Interviewer: Which surface of the target does this nanobody cover?

Designer: A helix, a neighbouring strand and an acidic loop on a STAS domain-containing protein from a Leptospiraceae bacterium. The structures and binding changes discussed here are computational predictions, not observations.

Interviewer: The target sequence is: MAFDPELSEEDVIQVEQVDKGIVARILESEVTMFSLPEIRSVLMEIVQKKPTFLILDFARSDYMDSSSIALIFKIQNEILGYQGRFCVTALKPSLKKVLGAVVREDEMAFFETVEEAMQSVTG

The starting nanobody is: QVQLQESGGGLVQAGGSLRLSCAASGNIFSILVMGWYRQAPGKERELVASIGSIGTTYYADSVKGRFTISRDNAKNTVYLQMNSLKPEDTAVYYCAAITLTSTAISFRSPRSYNYWGQGTQVTVSS

Predicted complex (target, then binder):
């Protein structure tokens, strides 16, 4: 498993500014009430900066509870409010099914990779 | 590209109060979180308190109820009000910031803080 050598076990989110947007990679395998307050704080700070786009990557995550799903909706609504773009990437099949069932297909953008999402928000 | 300038340190008797300030300049738009660390002689640097721009705060257990972190967004300044000071609070206090250029974030990890002030001494006498 290839970790960025600058990561530590206690890190919960990786943030990268790319062009006029932000890529945020969730590092926790389970996004639950234990890890969610720190992740929520970082993401809400990011949204207050009103990036042109936010790509939220879940490649390392296996599980989300209902609080985590609610946060994704809150972020979507905040970003839509200032006409930004919000993309979710790399959801494992069970999570993709859960999130896809509660949002209309045209209301939230899902991609398999950050690269595909980047092409969409920059193309 | 962020500069942090602490002020307000000094000598104070036990039971007294002191207010630290940390003014941020430079690329302040990139700042996500500001906080205070302290380091006593022979000890490792420890997080005292942190605050995000939307007001979310964290306090170390040893200072809860005695210290208050606050921010003035118009001045890009964070304050640490330290009440009921004890000799154990004697340390160099450092202001620190987490910015968008940080690649990995935990508020409790000093590795997440990209920028640090030079420190200000707080000495609490008996």
């Amino acid at each position: 498993m290839a970790f960025d050598p600058e990561l530590s076990e206690e890190d919960v989110i990786q943030v990268e500014q790319v062009d006029k947007g932000i890529v945020a990679r969730i590092l926790e395998s389970e996004v639950t009430m234990f890890s969610l307050p720190e992740i929520r704080s970082v993401l809400m700070e990011i949204v207050q900066k009103k990036p042109t786009f936010l790509i939220l990557d879940f490649a390392r995550s296996d599980y989300m509870d209902s609080s985590s799903i609610a946060l994704i909706f809150k972020i979507q609504n905040e970003i839509l409010g200032y006409q930004g773009r919000f993309c979710v990437t790399a959801l494992k099949p069970s999570l993709k099914k859960v999130l896809g069932a509660v949002v209309r297909e045209d209301e939230m953008a899902f991609f398999e990779t950050v690269e595909e999402a980047m092409q969409s928000v920059t193309g | 590209q962020v500069q942090l300038q602490e002020s307000g340190g000094g000598l104070v008797q036990a039971g007294g109060s002191l207010r630290l300030s940390c003014a941020a300049s430079g690329n302040i738009f990139s700042i996500l979180v500001m906080g205070w660390y302290r380091q006593a002689p022979g000890k490792e640097r420890e997080l005292v308190a942190s605050i995000g721009s939307i007001g979310t705060t964290y306090y170390a257990d040893s200072v809860k109820g005695r210290f208050t972190i606050s921010r003035d967004n118009a001045k890009n300044t964070v304050y640490l009000q330290m009440n009921s000071l004890k000799p154990e609070d004697t340390a160099v206090y450092y202001c620190a910031a987490i910015t968008l250029t940080s690649t990995a974030i935990s508020f409790r990890s000093p590795r997440s803080y990209n920028y640090w002030g030079q420190g200000t001494q707080v000495t609490v006498s008996s």

How do they meet?

Designer: Numbering each chain sequentially, without an antibody scheme, the binder's CDR1 loop reaches target Lys49, CDR2 meets Glu45, and CDR3 pairs with the backbone of Val12 and Ile13. Changes are always in the binder, and their contact partners are in the target. Each design is compared with the parent, the best so far.

Interviewer: What does Ile54 to His do?

Designer: It ranks about the same, so the parent stays. Isoleucine lies against Glu45 and Gln48, with a backbone hydrogen bond to Glu45. Histidine rests on Met44 instead, perhaps an even trade.

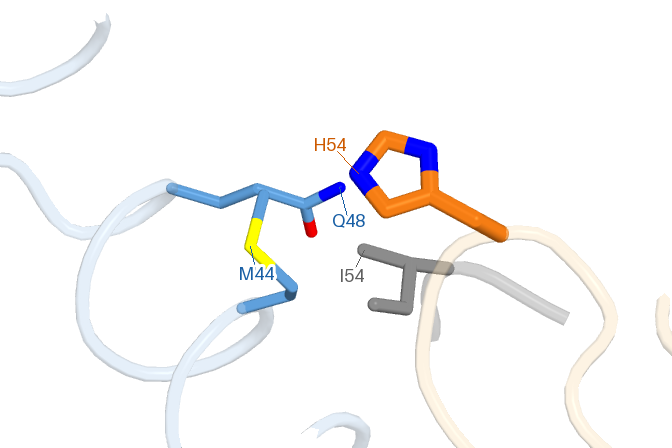
Ile54 to His near target Met44 and Gln48, with the old side chain gray, the new orange and target residues blue. Throughout, dashed lines are the polar contacts of just the one model drawn; the text follows the consensus of the predictions, so the two can differ.

Interviewer: And Thr56 to Ile with Phe107 to Ala?

Designer: That is a predicted loss. Thr56 only grazes Ser41, whereas Phe107 covers Glu38, Ser41 and Val42. Alanine may be too small for that patch, but the design has no reliable placement, and either change could be responsible.

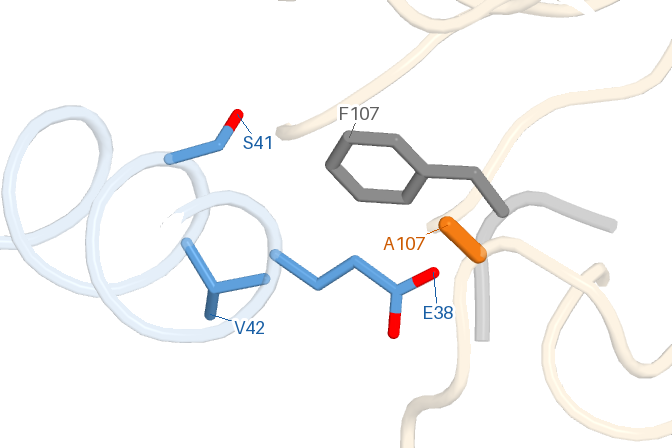
Phe107 to Ala, with target Glu38, Ser41 and Val42.

Interviewer: What about Phe107 to Leu?

Designer: It is expected to be a much stronger binder and becomes the parent. Leucine keeps the backbone hydrogen bond and packing at Glu38 while giving up Ser41 and Val42. It may fit the helix more easily than a rigid ring, though the contacts alone don't explain the gain.

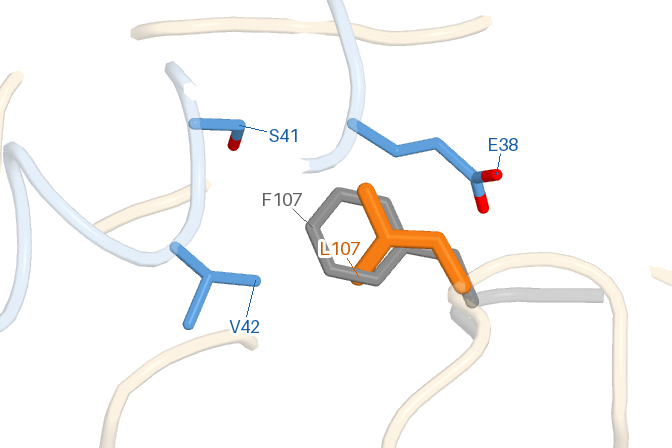
Phe107 to Leu, with target Glu38, Ser41 and Val42.

Interviewer: How does Leu100 to Arg fare?

Designer: It ranks far worse. Leucine sits against Gln17 and Ile22, and with arginine the binder's position becomes uncertain. A long, charged side chain probably suits this partly hydrophobic spot poorly.

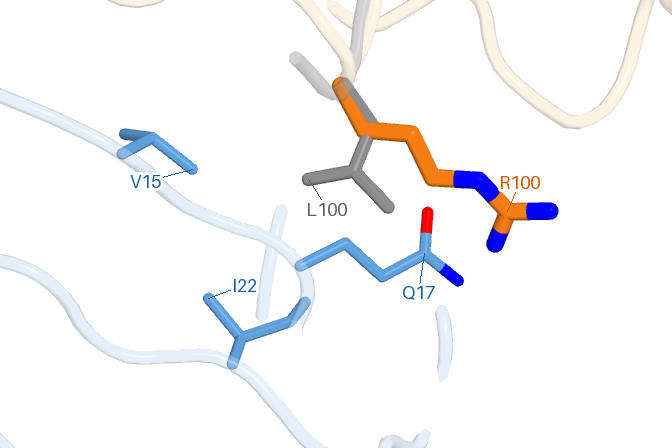
Leu100 to Arg, overlaid on the parent's pose, with target Val15, Gln17 and Ile22.

Interviewer: Thr56 to Asn together with Ala104 to Arg?

Designer: The modelled interaction gets weaker. Asn56 gains a hydrogen bond to Ser41, and Arg104 leans on Asp11 as alanine does, without forming a salt bridge. Arginine may add bulk for little return, but the two changes cannot be separated.

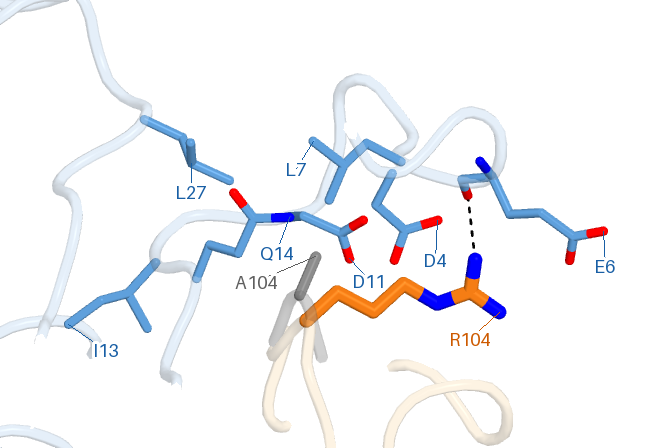
Ala104 to Arg, with target residues including Leu7, Asp11 and Ile13.

Interviewer: What happens with Ile28 to Leu and Thr56 to Tyr?

Designer: The pair is predicted to stabilize the complex, and both carry forward. Tyrosine rests on Ser41, which threonine hardly reaches, while position 28 makes no lasting contact either way. Binder Leu32 also gains contact with Lys49, and Leu107 with Val42. The ring's reach is a plausible cause, though neither change is isolated.

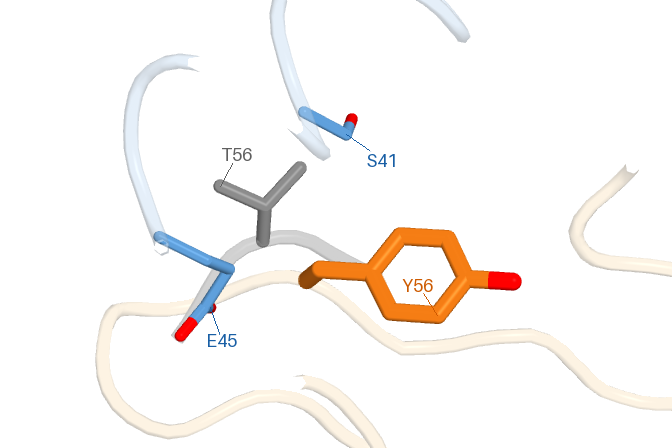
Thr56 to Tyr, with target Ser41 and Glu45.

Interviewer: And Ile54 to Val with Ser106 to Pro?

Designer: A large predicted loss. The shorter valine keeps Glu45 and Gln48 but loses the parent's contact with Met44. Position 106 shifts from Glu10 to Asp11, and hydrogen bonds vanish from binder Ser109 to Glu10 and from Arg111 to the Glu6 backbone. Either change could contribute.

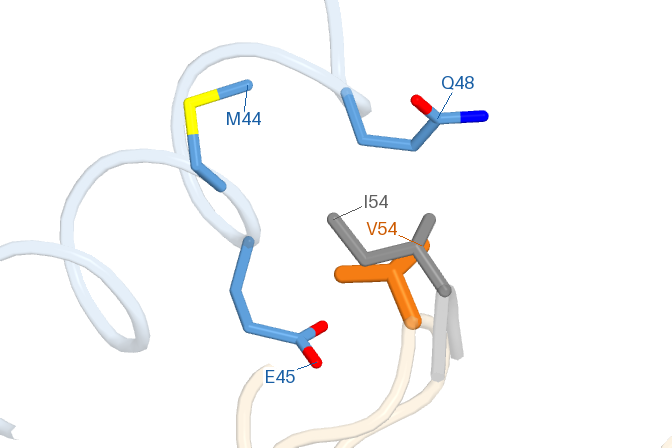
Ile54 to Val, with target Met44, Glu45 and Gln48.

Interviewer: How about Leu32 to Asn with Arg111 to Gln?

Designer: That is expected to be a much weaker binder. Neutral glutamine loses arginine's salt bridge to Asp11 and its hydrogen bond to Glu6. Asn32 keeps Glu45 but leaves Lys49, and binder Ile31 and Ile54 lose their backbone hydrogen bonds to the helix. With both loop and helix affected, the cost cannot be apportioned.

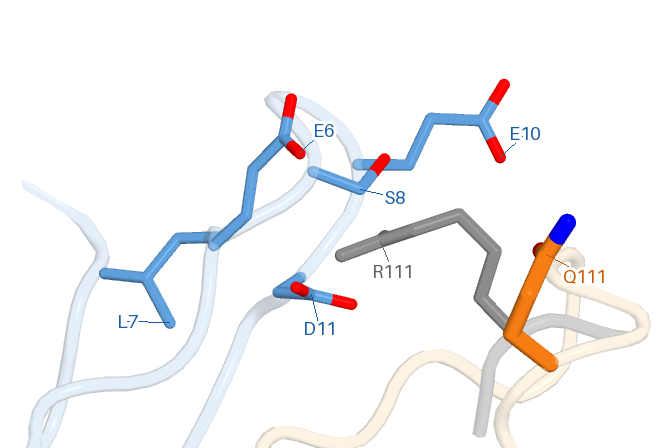
Arg111 to Gln, with target residues including Glu6, Ser8 and Asp11.

Interviewer: What does Ser106 to Pro do alone?

Designer: It ranks far worse, even without the valine. Proline meets Leu7 and Asp11 instead of Glu10, and binder Ser109 again loses its hydrogen bond to Glu10. Proline restricts the backbone, which probably bends CDR3 out of register.

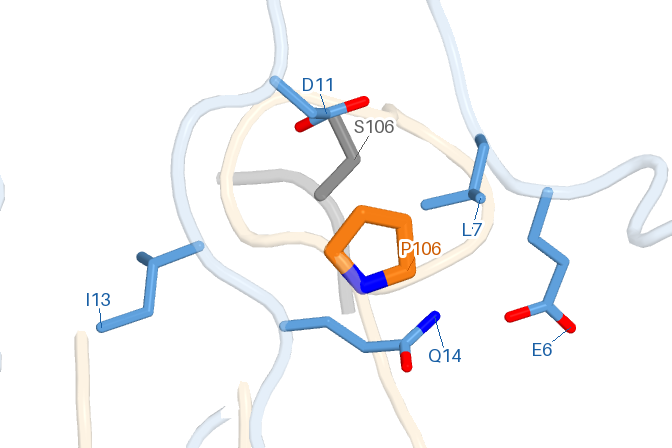
Ser106 to Pro, with the parent overlaid on the new pose, near target Leu7 and Asp11.

Interviewer: And Ser109 to Thr?

Designer: It is predicted to destabilize the complex. The hydrogen bond to Glu10 gives way to simple packing, and binder Ile54 stops resting against Glu45. Threonine retains a hydroxyl, but its extra methyl may turn that group away.

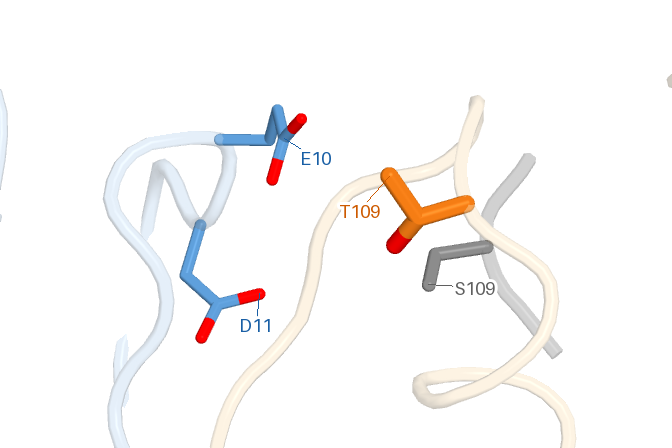
Ser109 to Thr, with target Glu10 and Asp11.

Interviewer: What comes of Ala104 to Gly?

Designer: A predicted gain, making this the parent. Alanine presses on Asp11, whereas glycine just brushes Leu7, Asp11 and Ile13. Removing the methyl may let the backbone settle beside the strand, although no firm new contact accounts for it.

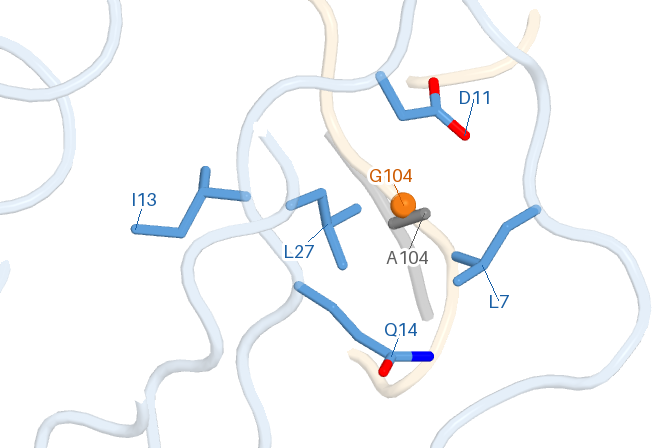
Ala104 to Gly, with target residues including Leu7, Asp11 and Ile13.

Interviewer: Suppose the change is Leu107 to Phe, restoring the ring?

Designer: It ranks worse. Both residues touch Glu38 and Val42 and keep the backbone hydrogen bond. Elsewhere, binder Tyr56 reaches Pro37 and Ile54 loses its hydrogen bond to Glu45, so the ring may nudge the binder along the helix.

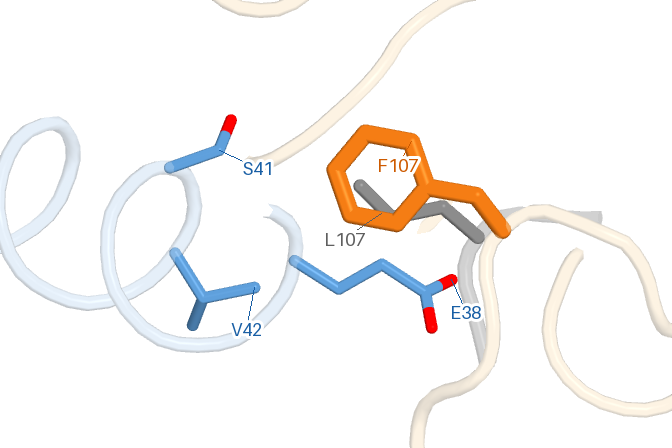
Leu107 to Phe, with target Glu38, Ser41 and Val42.

Interviewer: What about Leu32 to Gly?

Designer: The modelled interaction gets much weaker. Leucine lightly touches Val15, Val42, Glu45, Ile46 and Lys49, while glycine only skims Glu45. Binder Phe29 stops packing against Lys49, Ile54 loses its hydrogen bond, and Tyr56 trades Ser41 for Arg40 and Met44. Leucine seems to fill space that keeps its neighbours aligned.

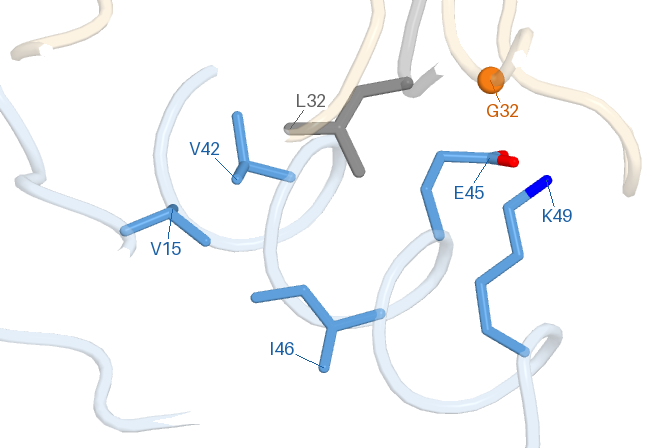
Leu32 to Gly, with target Val15, Val42, Glu45, Ile46 and Lys49.

Interviewer: Phe29 to Asp along with Gly104 to Ala?

Designer: The predicted loss is large. Aspartate keeps the backbone hydrogen bond to Lys49 but loses the ring's packing against Gln17 and Lys49, with no salt bridge in exchange. Ala104 returns to Asp11, undoing an earlier gain, so both changes probably matter.

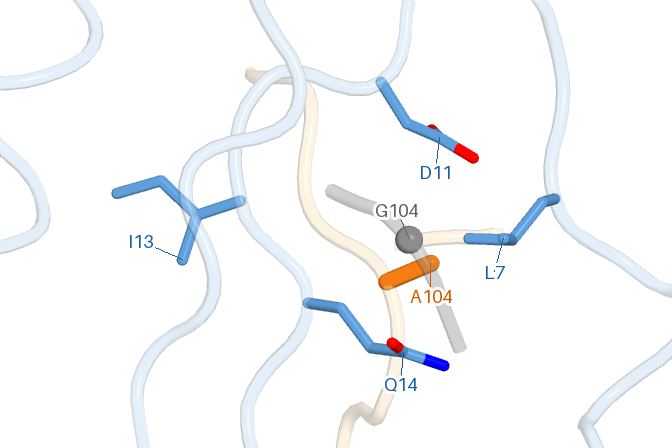
Gly104 to Ala, with target Leu7, Asp11, Ile13 and Gln14.

Interviewer: How do Ile105 to Leu and Ser106 to Gly fare?

Designer: Together they rank far worse. Leu105 keeps the backbone pairing and lies against Ile13 and Val15, but misses Val42. Gly106 only grazes Glu10 and nearby residues, and binder Leu100 loses Gln17. Altered branching, a looser backbone or both may be responsible.

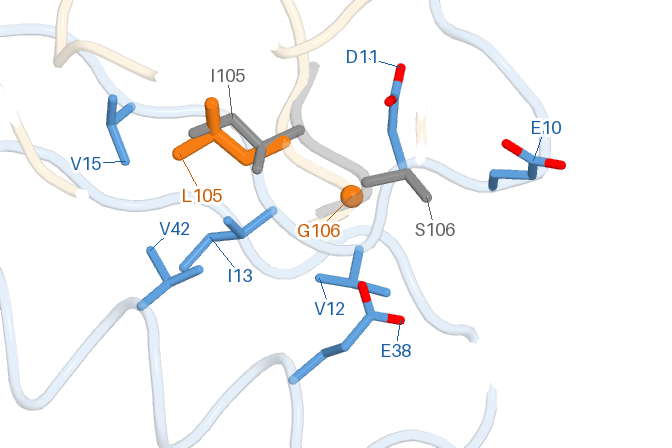
Ile105 to Leu and Ser106 to Gly, with target residues including Glu10, Ile13, Val15 and Val42.

Interviewer: And Gly52 to Lys?

Designer: It is predicted to destabilize the complex greatly. Glycine scarcely meets Glu45, while lysine lies along it and hydrogen-bonds to Ser41. However, binder Ile54 loses Met44 and Tyr56 loses Ser41, suggesting that lysine crowds them out.

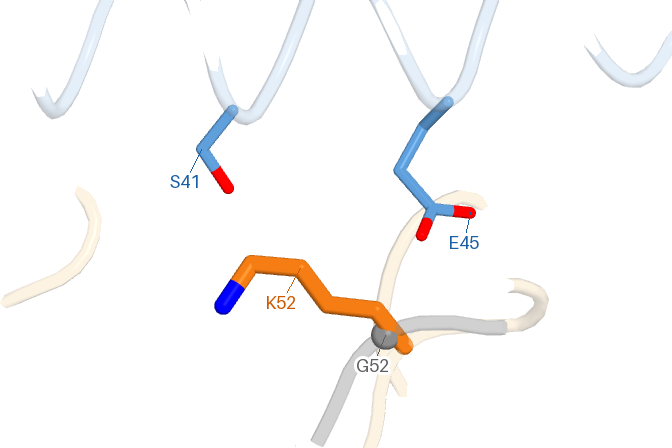
Gly52 to Lys, with target Ser41 and Glu45.

Interviewer: Which design is best overall?

Designer: The one combining Ile28 to Leu, Thr56 to Tyr, Ala104 to Gly and Phe107 to Leu. It is expected to be a much stronger binder than the start, and its interface is modelled with confidence.

Its sequence is: QVQLQESGGGLVQAGGSLRLSCAASGNLFSILVMGWYRQAPGKERELVASIGSIGYTYYADSVKGRFTISRDNAKNTVYLQMNSLKPEDTAVYYCAAITLTSTGISLRSPRSYNYWGQGTQVTVSS

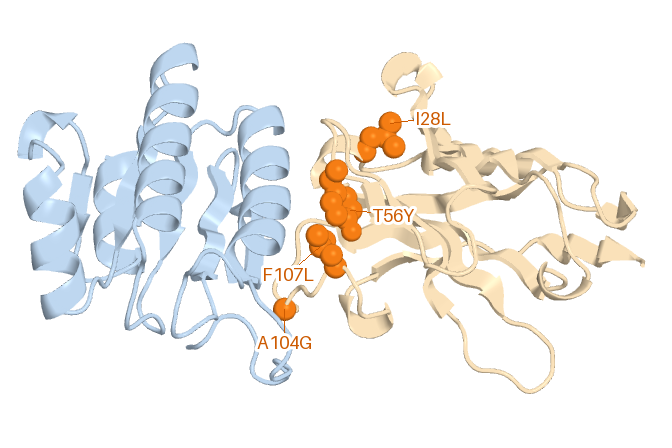
The final complex, with the target pale blue, the binder pale orange and changed side chains as orange spheres.

Interviewer: What does this target want from a binder?

Designer: Along the strand, the predictions favor backbone pairing through binder Ile105, hydrophobic packing from Ile105 and Leu100, and glycine at 104. At the acidic loop, they favor small, polar Ser106 and Ser109 against Glu10, and probably Arg111, which ends up hydrogen-bonded to Ser8.

On the helix, binder Phe29 and Ile31 hold Lys49 through backbone hydrogen bonds, while Ser53 and Ile54 hold Glu45. Around them, the predictions favor leucine at 32 and 107, glycine at 52, and possibly tyrosine at 56. They disfavor proline at 106, threonine at 109, stripping the side chain from 32, and long positive side chains at 52 or 100, despite the target's many acidic residues.